Side-chain changes in a minibinder against Sulfobacillus NuoE

The target, NADH-quinone oxidoreductase subunit NuoE from Sulfobacillus: MKPEWKEWAQEAKAEFPKANSALLPLLHRIQRSEGWLSPETLSDVAELLELSPQYVQSVASFYSLYFKQPVGKKVIHVCVGLSCMLAGSDELMHRLEHKLNISQGQTTPDGEYTLLEAECLAACDLAPVAQVNLRYKGRVLPENADQLLNEEVSK

The starting design, a 76-residue helical minibinder: GVEALFARARRYERRVRELIRQQGGSDEVRRRLRQLERQLESVEESAEEESEDEVAEKVMDIIVRLMAMIEYVRNQ

Computed backbone of the complex, before any changes:
Amino acid sequence: MKPEWKEWAQEAKAEFPKANSALLPLLHRIQRSEGWLSPETLSDVAELLELSPQYVQSVASFYSLYFKQPVGKKVIHVCVGLSCMLAGSDELMHRLEHKLNISQGQTTPDGEYTLLEAECLAACDLAPVAQVNLRYKGRVLPENADQLLNEEVSK
Amino acid sequence: GVEALFARARRYERRVRELIRQQGGSDEVRRRLRQLERQLESVEESAEEESEDEVAEKVMDIIVRLMAMIEYVRNQ
Repeated sequence: MKPEWKEWAQEAKAEFPKANSALLPLLHRIQRSEGWLSPETLSDVAELLELSPQYVQSVASFYSLYFKQPVGKKVIHVCVGLSCMLAGSDELMHRLEHKLNISQGQTTPDGEYTLLEAECLAACDLAPVAQVNLRYKGRVLPENADQLLNEEVSK
Repeated sequence: GVEALFARARRYERRVRELIRQQGGSDEVRRRLRQLERQLESVEESAEEESEDEVAEKVMDIIVRLMAMIEYVRNQ
């Protein structure tokens, strides 16, 4: 457990006095620092906030923004909610898997891309929705899959 | 490319508001939601003056805080 995480936990609890609310900004901040949320990290956070490890794990697993594995330079999330599936997100995912020669949940051998599924928040008017790192892209039709692969990211 | 990110943030705002309507919410909860809504508006107003990455980071910070509010209201 890194010393600065104790201070970050105190800051999160000052903003959100209930530990279950403070958990979300704390996990986000730690992930930005560490790159992903290892099982050891999640256990440390549960200790810091006095939450059950099972609860912390469930929150980290429920929200697609939390990485439970090391990830590549460009993380592509494809929305698989009902609205996005009806708009063609299955085909979009299939094209990305083929172009990258990986399955969803995997990272390319050169470490350039990670391909993941994401929860859809019932965003019917923007379907299909995808994400490259922090940038969300609406109306990414399967024939436009290269838009996601060519997205410039910060160096 | 941040259009969908703003749309997601606004859906979280609506979800928080719906939970407050269904389960009630203190004046503090309602004030906090208005603060986040104003922050989102401010980011949108200045978005063209910043890089897409800077805008995305600010919007994600707001989304995470809206998610925190959902957990708060559900457990009040």

The binder's third helix runs across the site. Its early turns meet target L134, R135 and S154, its middle lies against target L24, P25 and H28, and its later turns reach target F16, K18 and S21. The first helix covers target L121, A122 and Y136.

All structures and effects on binding described here are computed, and none is measured. Each trial alters the parent sequence, meaning the best design up to that point. Residues belong to the binder unless marked as the target's.

Trial 1 assesses A56W/R65L, whose predicted binding is far weaker than that of the parent sequence. In the third helix, A56 rests against target L134, while R65 lies along target E15 and F16 and forms a salt bridge with the glutamate. The variant cannot be placed reliably on the target. Crowding by tryptophan or loss of the charge pair could be responsible, and neither change is kept.

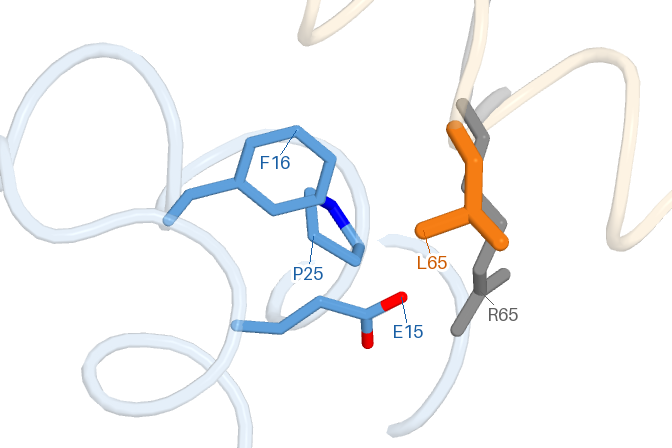
Close-up of R65L near target E15, F16 and P25, with the old side chain gray, the new one orange and target residues blue. These views use one predicted model apiece and draw its polar contacts as dashes; the discussion ignores those that don't recur across predictions.

Trial 2 looks at Q76E, and the predicted verdict is neutral. This terminal residue only grazes target K18, whether as glutamine or glutamate. The added negative charge makes no salt bridge, and Q76 stays.

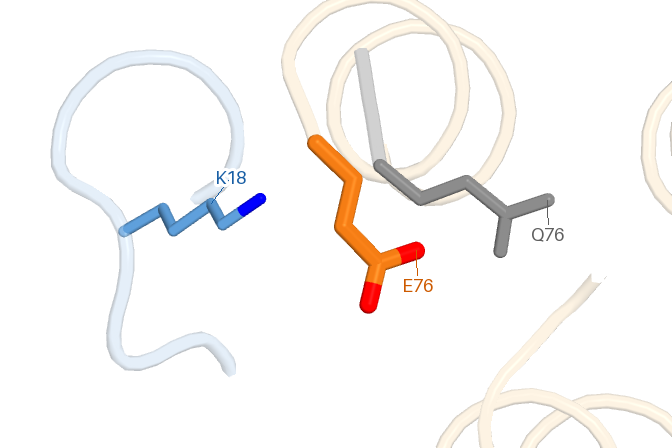
Close-up of Q76E with target K18.

In trial 3, when A68Q is introduced, modelled binding is greatly weakened. A68, in the third helix, nestles among target F16, S21 and L24, with a backbone hydrogen bond to the serine. The glutamine variant yields no trustworthy bound arrangement, which suggests too little room for a longer, polar side chain. A68 is retained.

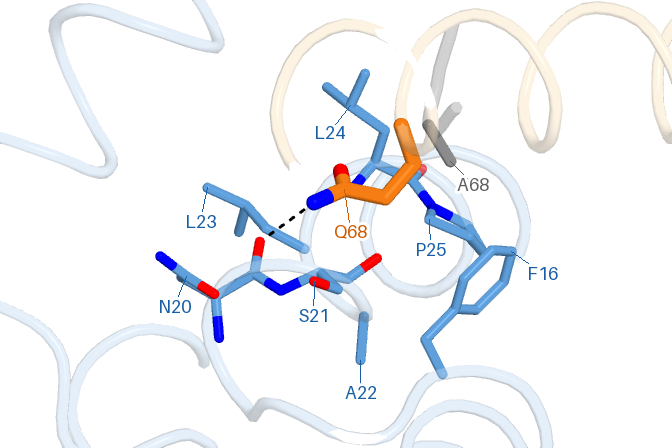
Close-up of A68Q among target F16, S21, L24 and their neighbors.

Trial 4 is A4V/V64N, which I'd call a predicted loser for binding. In the first helix, V4 keeps alanine's contact with target Y136 and adds target A123. In the third, V64 sits against target L24, P25 and H28. N64 loses the proline and hydrogen bonds to target Y66 and the backbone of target L24. Those bonds may not repay the cost of stripping water from an amide, although the two changes cannot be judged separately. Both are dropped.

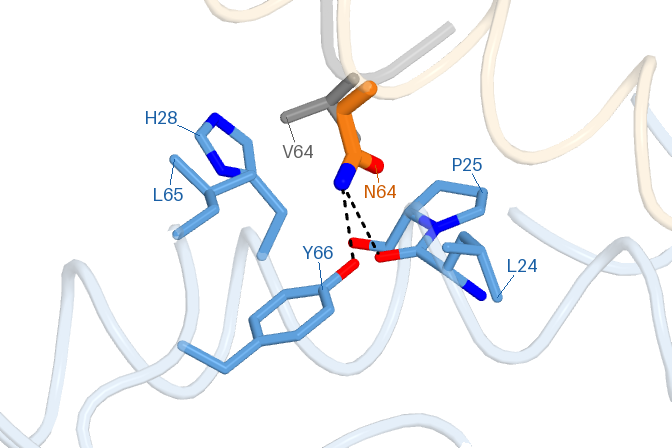
Close-up of V64N with target L24, P25, H28 and Y66.

In trial 5, the binder with L5I is expected to bind more avidly than the parent sequence. Both isomers touch target Y136 from the first helix. Elsewhere, E3 gains contact with target L126 and M60 with target Y136, while E52 loses its salt bridge to target R135. Isoleucine branches closer to the backbone and may seat the helices differently, but its own contacts do not explain the gain. L5I is carried forward.

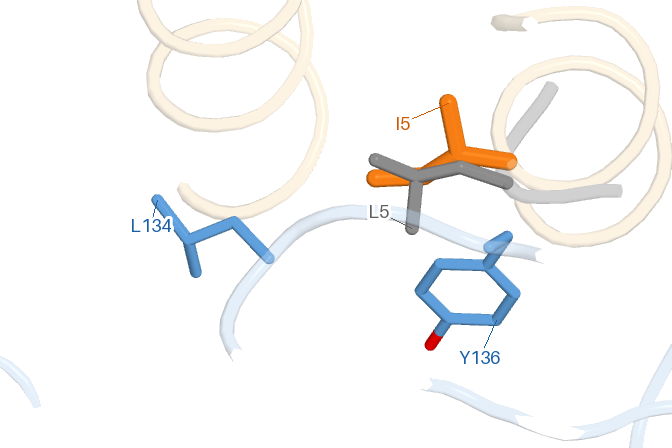
Close-up of L5I with target L134 and Y136.

Trial 6 sets I5W/R8A against the new parent sequence, and the variant is predicted to bind more weakly. W5 spreads beyond target Y136 to target L134 and R135. A8 touches target A122 and Y136, but lacks arginine's hydrogen bond to that tyrosine and its contact with target L121. A56 also leaves target L134, and M60 leaves target Y136. The large ring may displace its neighbors, or the arginine may be missed. Neither change is kept.

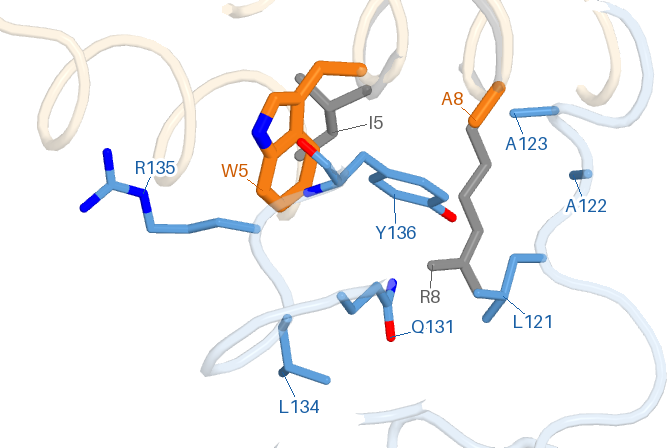
Close-up of I5W/R8A with target L121, A122, L134, R135 and Y136.

Trial 7 assesses D53S, and its computed binding is weaker than that of the parent sequence. Early in the third helix, D53 forms a salt bridge with target R135 and a hydrogen bond with target S154. The shorter, uncharged S53 merely brushes target S154. E52 picks up a salt bridge to target R135, apparently without making up the loss, so D53 stays.

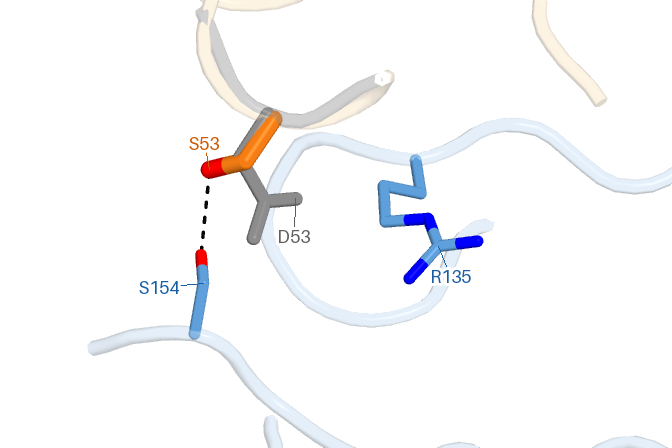
Close-up of D53S with target R135 and S154.

Trial 8 looks at I5L/N75S, and the predicted verdict is unfavorable. L5 still meets target Y136, but M60 no longer does. At the end of the third helix, S75 lacks the backbone hydrogen bond that N75 makes with target K18, and only skims target K18 and N20. Undoing the change from trial 5 could account for the decline, leaving the serine's share uncertain. The parent sequence stands.

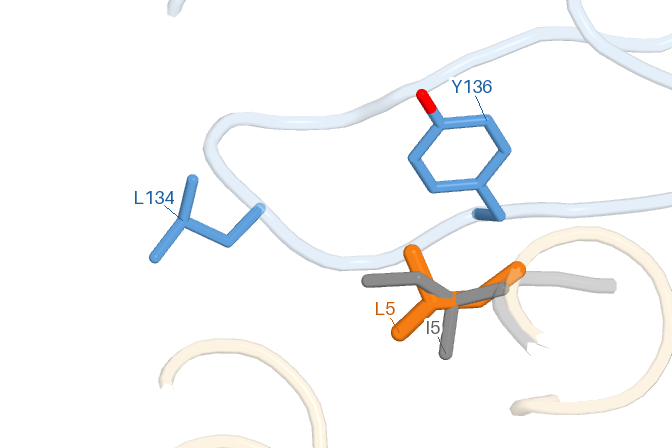
Close-up of I5L with target L134 and Y136.

In trial 9, when A4M/E71V is introduced, predicted binding is improved. Where A4 reaches only target Y136, the long, flexible M4 also lies against target L126, K137 and G138. In the third helix, E71 touches target L24 and hydrogen bonds to target Y63, whereas V71 rests on target N20 and S21. Broader nonpolar contact at position 4 and removal of an interface charge at position 71 are both plausible benefits, and neither is isolated. Both changes join I5 in the parent sequence.

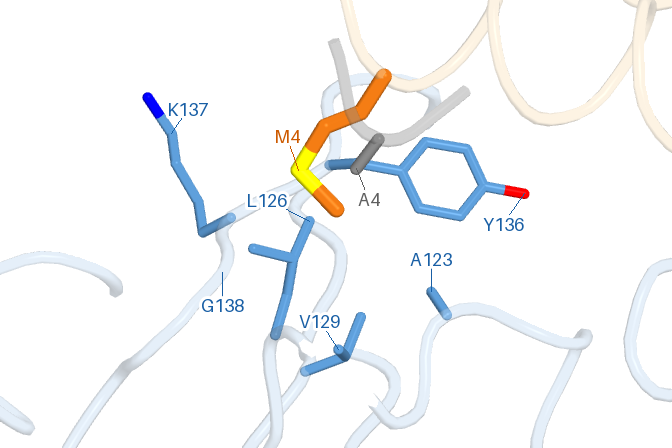
Close-up of A4M with target L126, Y136, K137 and G138.

Trial 10 is V64L/V71A, which I'd call a loser by a wide margin in predicted binding. L64 keeps target H28 and gains target L65, but gives up valine's contacts with target L24 and P25. A71 scarcely reaches target S21 and loses target N20. D61 also loses its hydrogen bond to target H28. A larger side chain at one point and a smaller one two turns later may unseat the helix. Both valines stay.

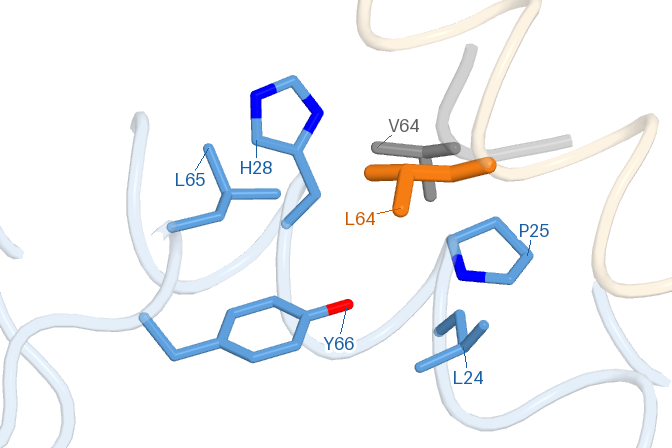
Close-up of V64L with target L24, P25, H28 and L65.

In trial 11, the binder with A56E is expected to bind far less avidly than the parent sequence. E56 trades alanine's contact with target L134 for a salt bridge to target R135. Meanwhile E57 comes off target L134, and D53 loses its hydrogen bond to the backbone of target S154. A small residue probably allows a close approach worth more than the new charge pair, a reading that also fits the tryptophan in trial 1. A56 is retained.

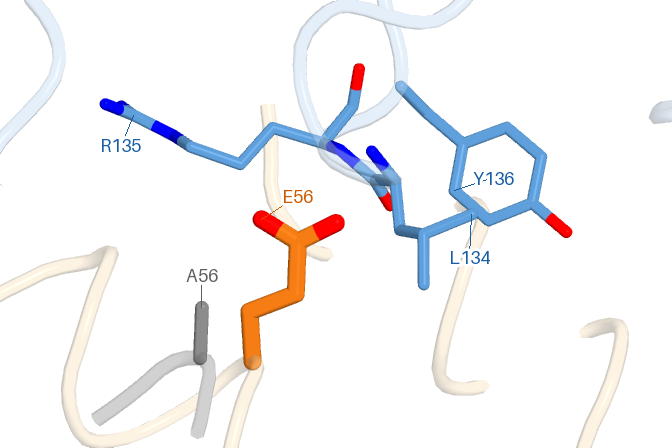
Close-up of A56E with target L134, R135 and Y136.

Trial 12 sets R11L/N75S against the parent sequence, and the two are predicted to bind about equally. In the first helix, L11 keeps arginine's contact with target A122 but loses the hydrogen bond to its backbone. This time S75 preserves the backbone hydrogen bond with target K18 and also bonds to it through its side chain. The effects may be small or may cancel, and neither change is adopted.

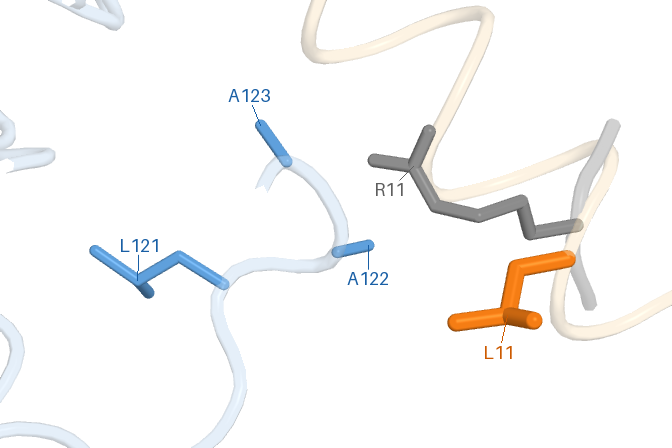
Close-up of R11L with target L121, A122 and A123.

Trial 13 assesses V64I/Q76E, whose modelled binding is weaker than that of the parent sequence. I64 keeps valine's contacts with target L24, P25 and H28 and adds target L65, while D53 loses its bond to the backbone of target S154. Position 76 still only grazes target K18. Since Q76E alone is neutral in trial 2, isoleucine's extra bulk is the likelier cause. Both changes are dropped.

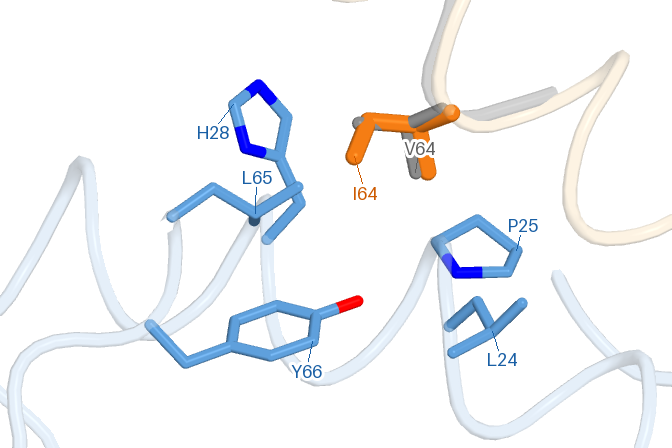
Close-up of V64I with target L24, P25, H28 and L65.

Trial 14 looks at D53R/E57R, and the predicted verdict is strongly unfavorable. In the parent sequence, D53 pairs with target R135 and E57 with target R32. Both salt bridges disappear, along with the hydrogen bonds to target S154. R53 is left with a backbone-to-backbone hydrogen bond to target K155, and R57 presses a positive charge against target R32. Reversing the charges that face these arginines probably turns attraction into repulsion. Both acids stay.

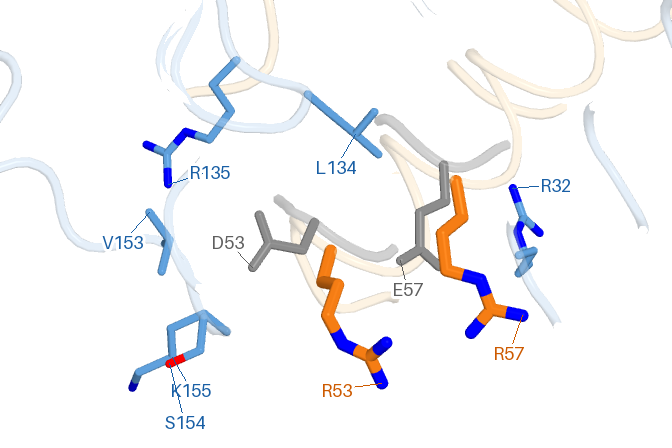
Close-up of D53R/E57R with target R32, R135, S154 and K155.

In trial 15, when R11L is introduced alone, predicted binding is essentially unchanged. Leucine again touches target A122 without arginine's hydrogen bond, and M4 gains contact with target V129. That bond appears dispensable, and comparison with trial 12 suggests that N75S also matters little in this background. R11 stays.

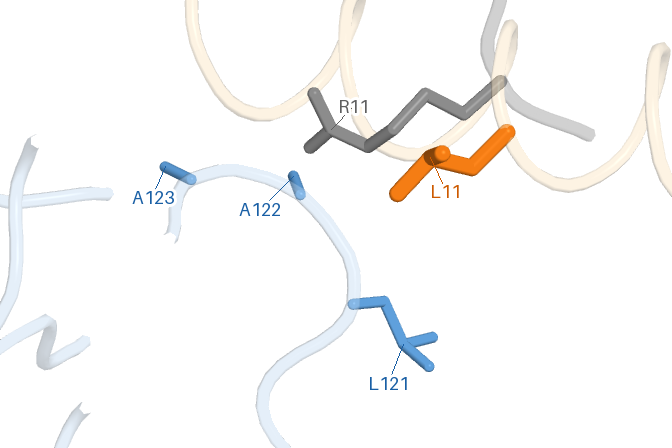
Close-up of R11L beside target L121, A122 and A123.

Trial 16 is A7R, which I'd call neutral for predicted binding. A7, in the first helix, has no consistent contact with the target. R7 reaches target D125 to form a salt bridge, while Y72 loses contact with target P17. A charge pair at the rim may gain little over contact with water, and the change is not adopted.

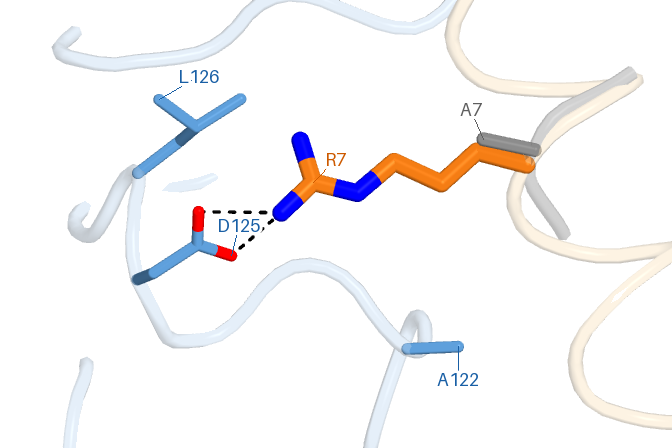
Close-up of A7R with target A122, D125 and L126.

The best design overall carries A4M/L5I/E71V. It is predicted to bind far better than the starting design, and its interface is modelled with confidence.

Its sequence: GVEMIFARARRYERRVRELIRQQGGSDEVRRRLRQLERQLESVEESAEEESEDEVAEKVMDIIVRLMAMIVYVRNQ

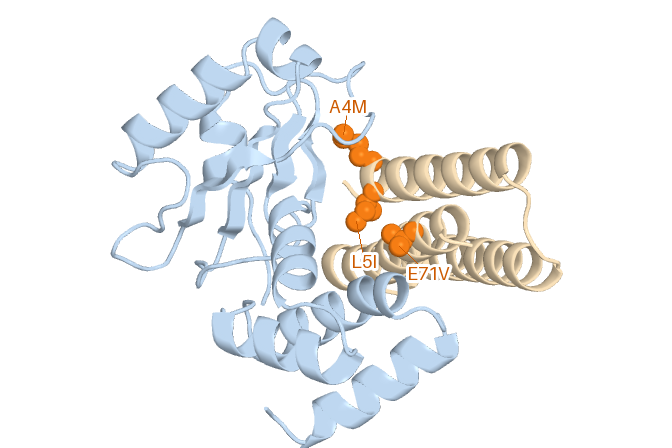
The whole final complex, with the target pale blue, the binder pale orange and the side chains changed by A4M/L5I/E71V as orange spheres.

Against this target, the predictions favor a closely fitted third helix. They favor alanine at position 56, against target L134, and at position 68, against target F16 and L24. Valine is preferred at position 64, over target L24, P25 and H28. Variants with asparagine, leucine or isoleucine there all fare worse, though each carries a second change. Acidic residues at positions 53 and 57 suit target R135 and R32. The best design also keeps salt bridges from D61 to target R32 and from R65 to target E15, with further packing from M60, M67, M69 and Y72, none of them tested alone.

On the first helix, the predictions favor isoleucine over leucine at position 5, beside target Y136, which also hydrogen bonds with R8. Methionine at position 4 is favored together with valine at position 71 on the third helix. Positions 7, 11 and 76, and probably 75, tolerate the substitutions tried without predicted gain. The predictions argue against enlarging positions 56 and 68, adding bulk or polarity at position 64, removing the acid at position 53, and placing positive charges opposite target R32 and R135.